Substitutions in a minibinder against anthranilate phosphoribosyltransferase

A tryptophan on a largely hydrophobic helix was the landmark of this site on anthranilate phosphoribosyltransferase from Anaerolineae. The target sequence may represent one domain of the enzyme, and the binder was a 73-residue minibinder with three helices. All structures and outcomes here were computed with a structural model and remain unverified by experiment.

Target sequence: MTTSVNPTKLHQELLAAGLPVVSVASDGRVDYSRDLTTTEQITAAAVIAAHNTSQSTEEARIAAYFDSGISLQDLVFALWYKIMQGDATNADAIQASMDSINTTIH

Starting binder: SKAEEELGKIIREFLILEYGLDPNVELSQEEIFERFKEVLKNPEKGKAPKKYPRGSSRYQQATLAAARLLAAV

In silico complex, binder last:
Amino acid sequence: MTTSVNPTKLHQELLAAGLPVVSVASDGRVDYSRDLTTTEQITAAAVIAAHNTSQSTEEARIAAYFDSGISLQDLVFALWYKIMQGDATNADAIQASMDSINTTIH
Amino acid sequence: SKAEEELGKIIREFLILEYGLDPNVELSQEEIFERFKEVLKNPEKGKAPKKYPRGSSRYQQATLAAARLLAAV
């Protein structure tokens, strides 16, 4: 079942409960780095049942970056050129696009 | 530097997400940068099936970290 889950938020909620989460899929499946104990399984179920799906401003902004064509690869390459080679051309262009998107998402 | 340390962490996640780096392998920052330089030479070489696709929390967290660092530097 595709459900209303906020993967990044649920990930943080599970981490706060002390669970060894690696990733949460868009459908709510949770990957852990190891098998959970029985107690941890109970805790995980409680956290998932209480999960608040509301989207933060920052999460909405990330979604808008992807929708505009800004990829993780674009960000990482631009960071490398700026930090390691002193070439901010791509980073400045991306930041301008993100700034523009951010004015529309609060 | 601090920015280089943060970049190294972000590049490690990028390599896991897009190139199949084993998340359990411990690599130094220098080793991470050397692998990334090979990616820069030919970004299509070595692309892996996406175990953690764009909708996953791991991918989203990496994107957030990258966007935050870009704004800070």

The binder's first two helices surrounded that tryptophan, target W80, and its neighbors V76, F77 and M84. Its third helix ran from target H11 and V24, past E58, I62 and F66, to L75 and L79. Each design was made from and compared with the parent, the best binder up to that point.

F36->Y left predicted affinity about where it was. In the binder's second helix, the phenylalanine had rested against target V76, F77 and W80. Tyrosine kept V76 and W80 but lost F77, as did binder F14, V39 and P43. The added hydroxyl may have disturbed this nonpolar cluster, though at no evident cost. The starting binder remained the parent.

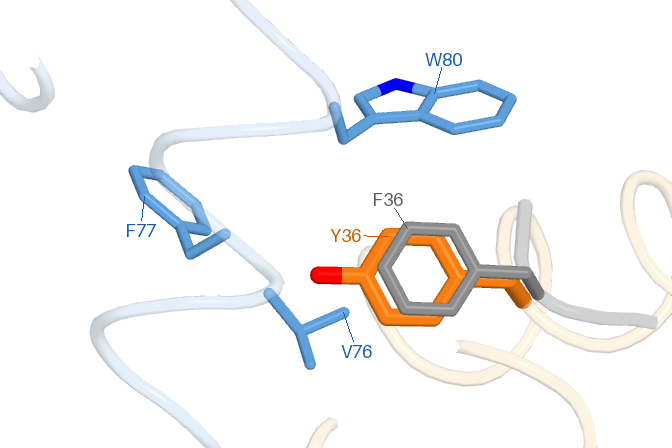
F36->Y beside target V76, F77 and W80, with the old side chain gray, the new one orange and target residues blue, as in all close-ups. Only one of the repeated predictions is pictured each time, with dashes for its possible hydrogen bonds; the text goes by what most predictions agree on, which may be fewer bonds.

F33->Y was neither favored nor disfavored by the calculation and was not kept. Both rings lay against target W80 and M84 from the second helix, so the hydroxyl apparently fitted without adding anything useful. Binder A3 lost touch with target I83.

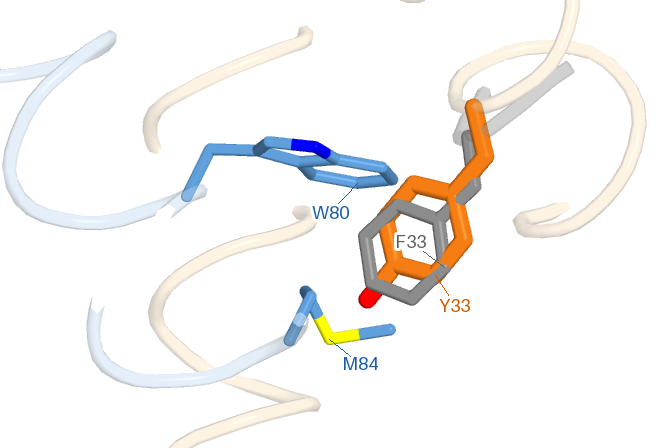
F33->Y with target W80 and M84.

Q60->L/A67->V outperformed the parent in silico. Both positions lay in the third helix. Leucine gave up the glutamine's hydrogen bond to target T8 and only grazed the surface. Valine, however, settled against target Y65, L75 and M98, which alanine had scarcely reached. Binder A62 lost target L72, and binder L70 lost M98. Better filling of the hydrophobic hollow at position 67 was a plausible cause, but neither substitution was tested alone. This design became the parent.

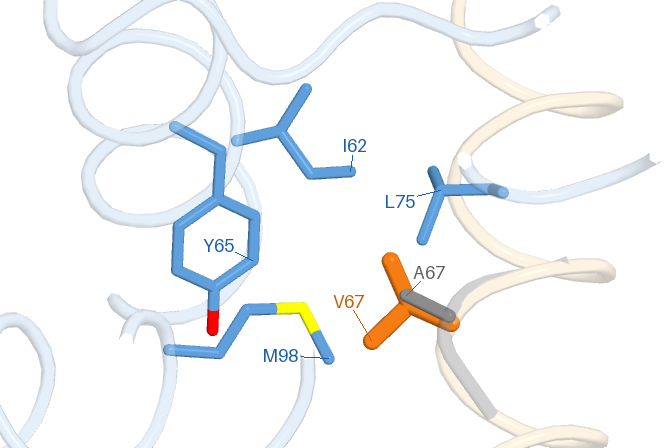
A67->V among target I62, Y65, L75 and M98.

S57->F/V73->W was level with the parent by the score. At the start of the third helix, the serine had touched target P7 and hydrogen-bonded to H11 and the backbone of V24. Phenylalanine found no stable partner, and binder Y52 and R58 also let go of the target's V22–S23 strand. At the binder's C-terminus, tryptophan preserved the backbone hydrogen bond to target K82 but not the valine's packing with K82 and I83. The contacts did not explain why these losses cost so little. Neither substitution was retained.

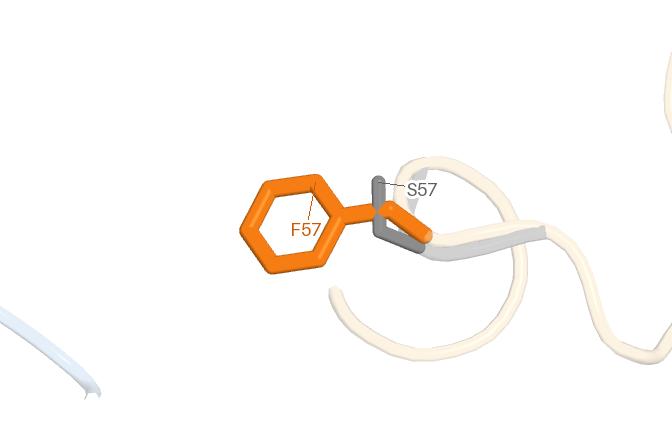
S57->F, with the old binder laid onto the new pose and no target residue near enough to draw.

With E4->R, predicted affinity hardly moved, and the parent stood. This first-helix position touched target M84 with either side chain, while binder A3 lost target I83. Indifference to a charge reversal suggested that the contact relied on the nonpolar stem of the side chain.

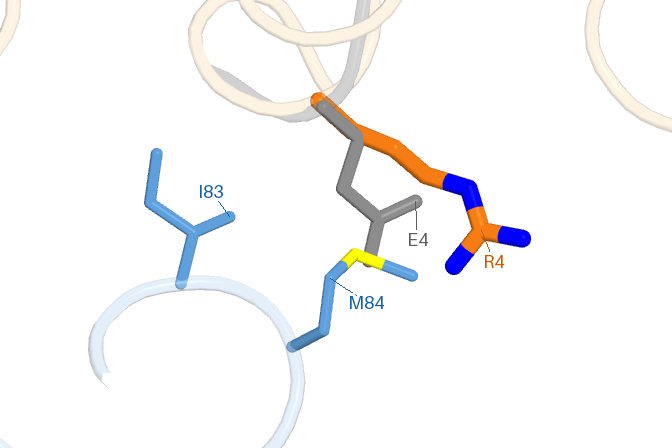
E4->R near target I83 and M84.

R54->K/S57->E was computed to be neutral and was set aside. In the loop before the third helix, lysine lay against target F66 as arginine had. Glutamate lost the serine's hold on target P7, H11 and V24, and binder Y52 and R58 again left the strand. New contacts from binder L60 to target E59 and I62 may have compensated, or the strand may have contributed little in this parent.

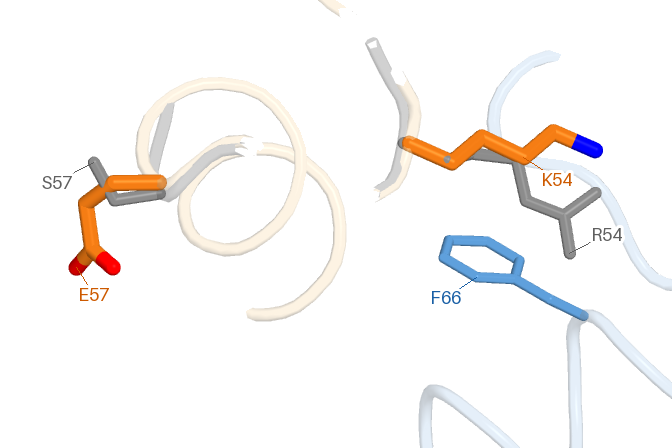
R54->K/S57->E with target F66, the old binder laid onto the new pose.

L70->T performed much like the parent in silico. Near the end of the third helix, leucine had reached target L79, A91 and I94, whereas the shorter, more polar threonine met only M98. Such a retreat from hydrophobic surface would ordinarily cost something, and the contacts gave no clear reason why it did not. Leucine stayed.

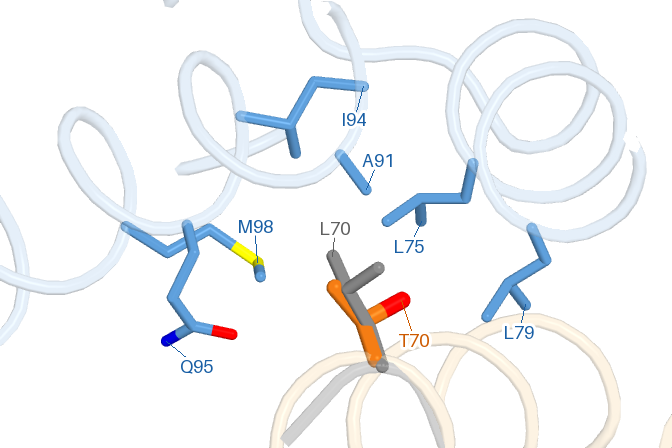
L70->T near target L79, A91, I94 and M98.

A3->V made no appreciable difference to the score and was dropped. Both residues touched target I83 from the beginning of the first helix. The extra bulk found no new partner, as might be expected at the rim of an interface.

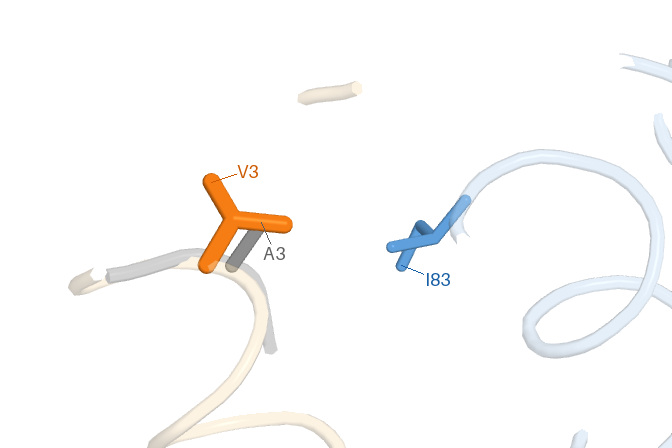
A3->V beside target I83.

For R54->K/L69->F, the calculation showed no preference over the parent. Lysine again maintained the loop's contact with target F66. In the third helix, phenylalanine took over the leucine's contacts with target L79 and I83, but binder A3 and V73 both lost I83. The ring seemed to redistribute the packing without improving it, and the pair was not adopted.

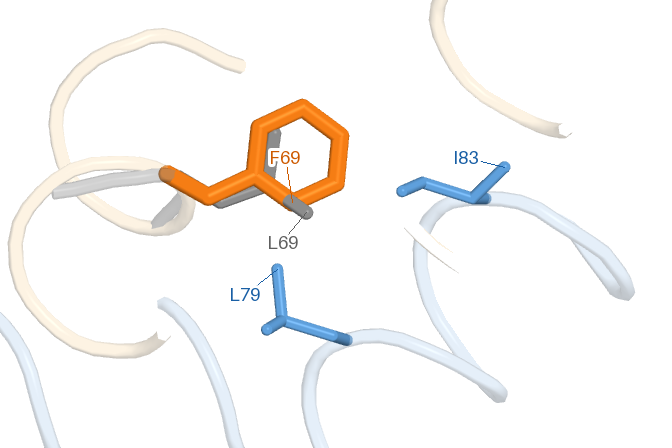
L69->F against target L79 and I83.

R54->P/A62->V neither raised nor lowered predicted affinity appreciably. Proline still lay against target F66, suggesting that this loop contact needed no positive charge. In the third helix, valine closed on target L72, which alanine had only brushed in this parent. That added contact brought no net gain, so the parent was unchanged.

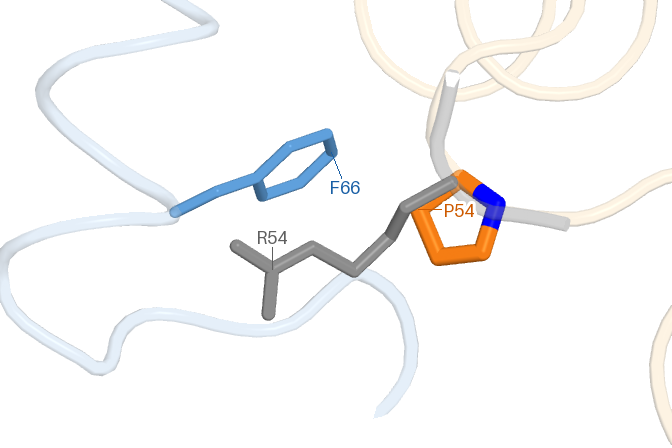
R54->P beside target F66.

Predicted affinity rose with Q61->L. In the third helix, glutamine had lain against target H11, and leucine touched both H11 and T8. Binder S57 and L60 also came into contact with T8. Glutamine had made no hydrogen bond to the target, so a nonpolar side chain probably covered the histidine ring and threonine methyl group at less cost in lost hydration. The substitution was carried forward.

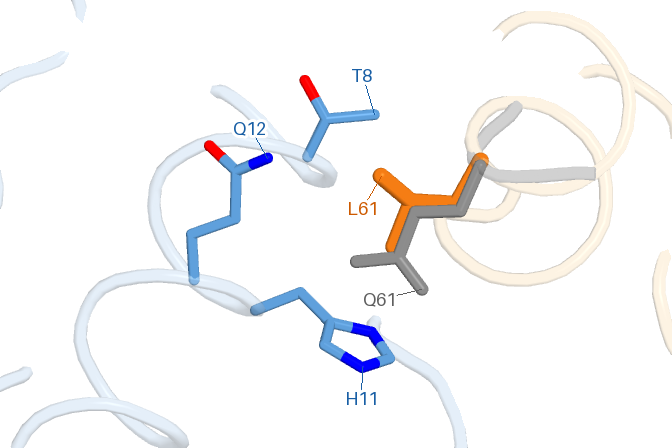
Q61->L facing target T8, H11 and Q12.

L64->R was superior by the score. One helical turn beyond position 61, leucine had touched target E58 and I62, and arginine kept both, although binder S57 and L60 lost target T8. Arginine's long stem could cover the isoleucine while its positive charge complemented the glutamate. That remained an inference, since no salt bridge from R64 appeared. This became the new parent.

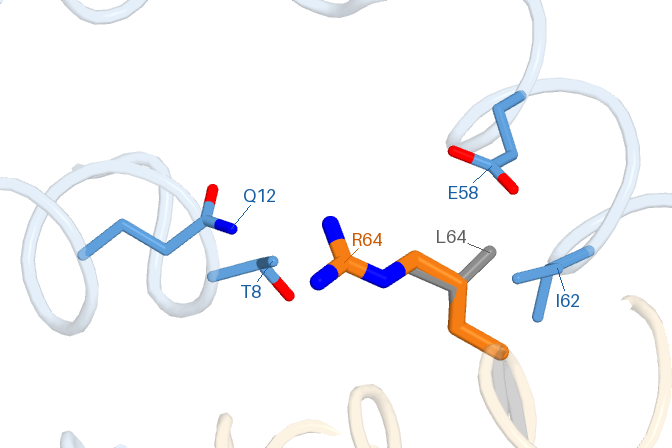
L64->R with target T8, Q12, E58 and I62.

S57->G/A66->K was strongly disfavored by the calculation. Glycine lost the serine's contacts with target P7, H11 and V24. In the middle of the third helix, alanine had sat against target L75, whereas lysine reached to Y65 and M98 and formed a salt bridge with E58. The pose shifted, taking binder Y52 off the strand and R54 off target F66, while binder Y59 gained target E59 and I62. Since an earlier parent had tolerated losing S57, a long, charged residue in the alanine's tight space was the likelier culprit, though glycine could also have loosened the helix. The pair was rejected.

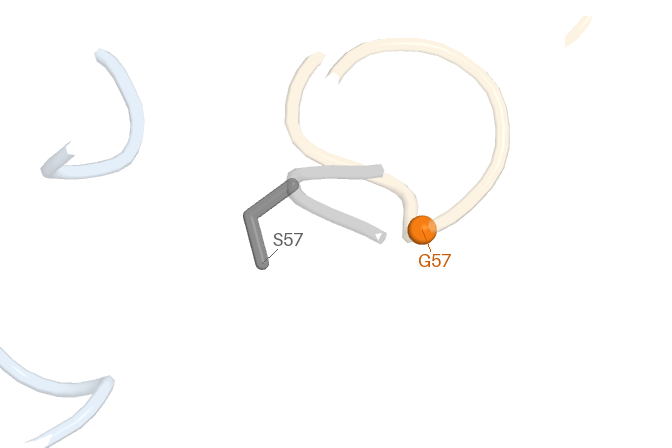
S57->G, with the old binder laid onto the new pose and no target residue within drawing range.

F14->T/F36->L came out even with the parent in silico and was not kept. In the first helix, F14 had spanned target L72, Q73, V76 and F77, while threonine reached just L72 and V76. Leucine at position 36 preserved the contacts with target V76, F77 and W80, so an aromatic ring seemed unnecessary there. Binder I11 lost target W80, and binder Y19 replaced K47 as the hydrogen-bond partner of target Q73.

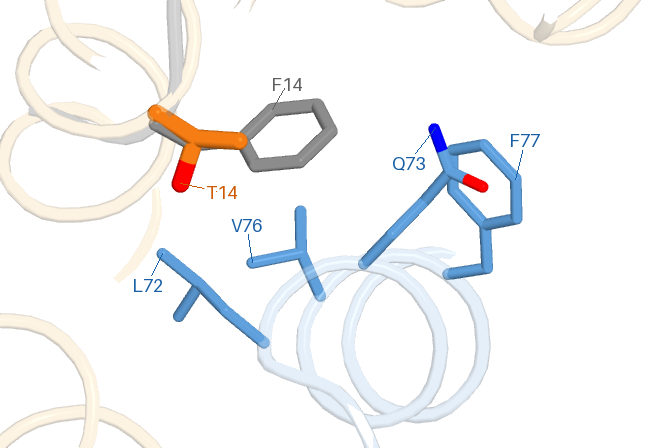
F14->T facing target L72, Q73, V76 and F77.

E4->K had no clear effect on predicted affinity, and glutamate was retained. Like arginine before it, lysine kept the contact with target M84, supporting the view that charge mattered little here. Binder A3 lost target I83, and binder L70 regained target M98.

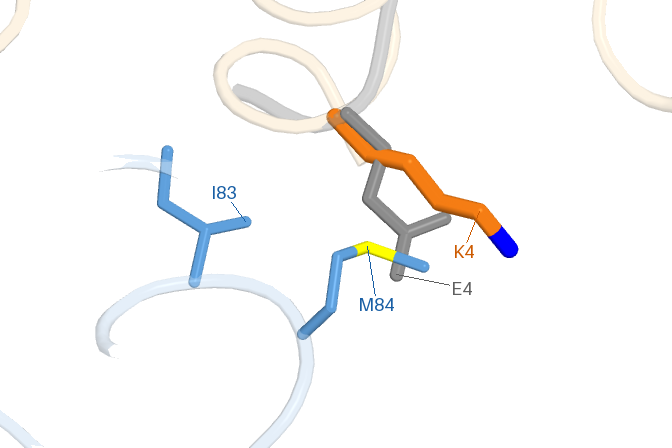
E4->K near target I83 and M84.

F14->N was computed to be about as favorable as the parent. Of the phenylalanine's partners, the small, polar asparagine held only target V76. Binder Y19 again hydrogen-bonded to target Q73, and binder L60 gained target F66, which may have offset the missing ring. The substitution was not carried forward.

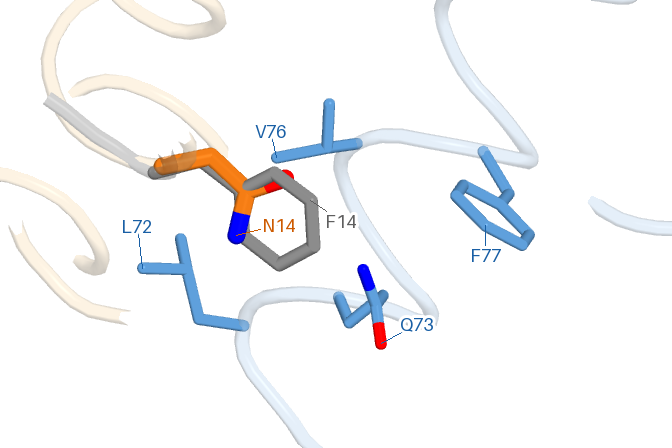
F14->N with target L72, Q73, V76 and F77.

L17->V tied with the parent by the score, so leucine remained. Either side chain only skimmed target L72 from the first helix, leaving little to gain or lose by shortening it. Elsewhere, binder L70 gained target M98 and binder R58 eased away from target S23.

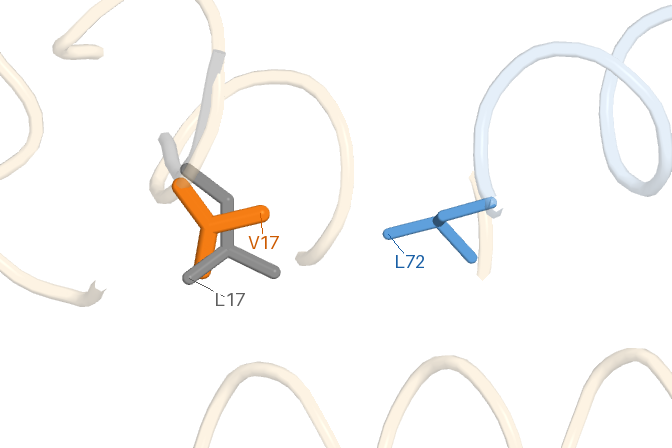
L17->V near target L72.

Predicted affinity fell sharply with F14->N/T63->W. Asparagine again touched only target V76. In the third helix, threonine had fitted against target I62 and F66. Tryptophan spread further, to target Y65, I70, S71, L72 and L75, and hydrogen-bonded to the backbone of I70. However, binder R64 and R68 lost target E58, including the R68 salt bridge, and binder V67 lost target Y65. F14->N alone had been neutral in the same parent, which implicated the tryptophan. Its bulk probably levered the helix away from those partners, and the design was discarded.

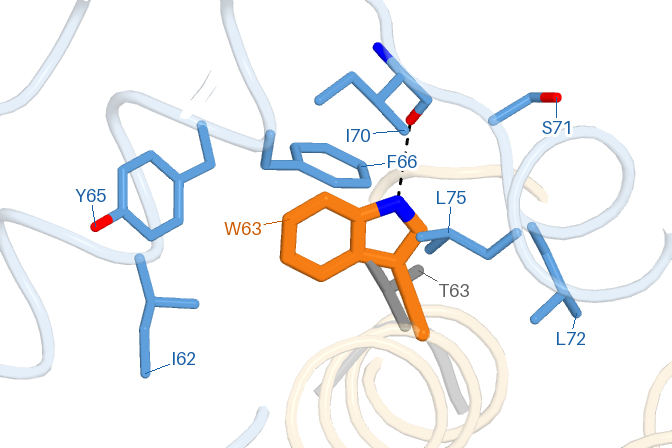
T63->W among target I62, Y65, F66, I70, S71, L72 and L75.

Y52->E underperformed in silico and was not adopted. From the loop before the third helix, tyrosine had covered target V22 and S23. Glutamate instead hydrogen-bonded to target S26, including its backbone, and lay close to the negatively charged D27. Binder R58 also lost its hold on target S23. Similar strand contacts had been lost without penalty in an earlier parent, so charge repulsion probably contributed.

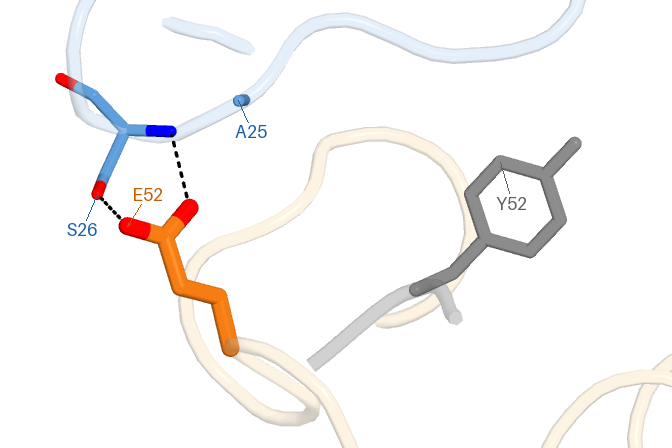
Y52->E near target A25 and S26, with the old binder laid onto the new pose.

The best design overall carried Q60->L/Q61->L/L64->R/A67->V, all in the third helix. It was far superior to the starting binder by the score, and its interface was predicted with confidence.

Final binder: SKAEEELGKIIREFLILEYGLDPNVELSQEEIFERFKEVLKNPEKGKAPKKYPRGSSRYLLATRAAVRLLAAV

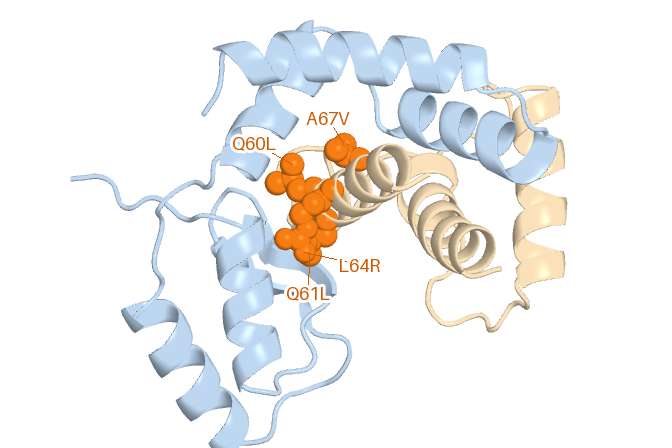
The final complex, with the target pale blue, the binder pale orange and the side chains that differ from the start shown as orange spheres.

Taken together, the predictions favored a broad hydrophobic base with a closely fitted third helix. Binder L7, I11, F33, F36 and L40 enclosed target W80, while L69 and L70 covered target L79. Tyrosine was accepted at 33 and 36, and leucine at 36, without gain. Binder positions 3, 4, 14, 17, 54 and 70 also tolerated the replacements tried, though not always singly.

The computed gains came from leucine at 61 over target T8 and H11, arginine at 64 near target E58 and I62, and the pairing of leucine at 60 with valine at 67, the latter against target Y65, L75 and M98. The predictions also favored compact residues at 63 and 66, an intact salt bridge from binder R68 to target E58, and tyrosine at 52. They argued against tryptophan at 63, lysine at 66 together with glycine at 57, and an acidic side chain near target D27. New hydrogen bonds or salt bridges appeared in each of those unfavorable designs, and did not make up for the fit that was lost.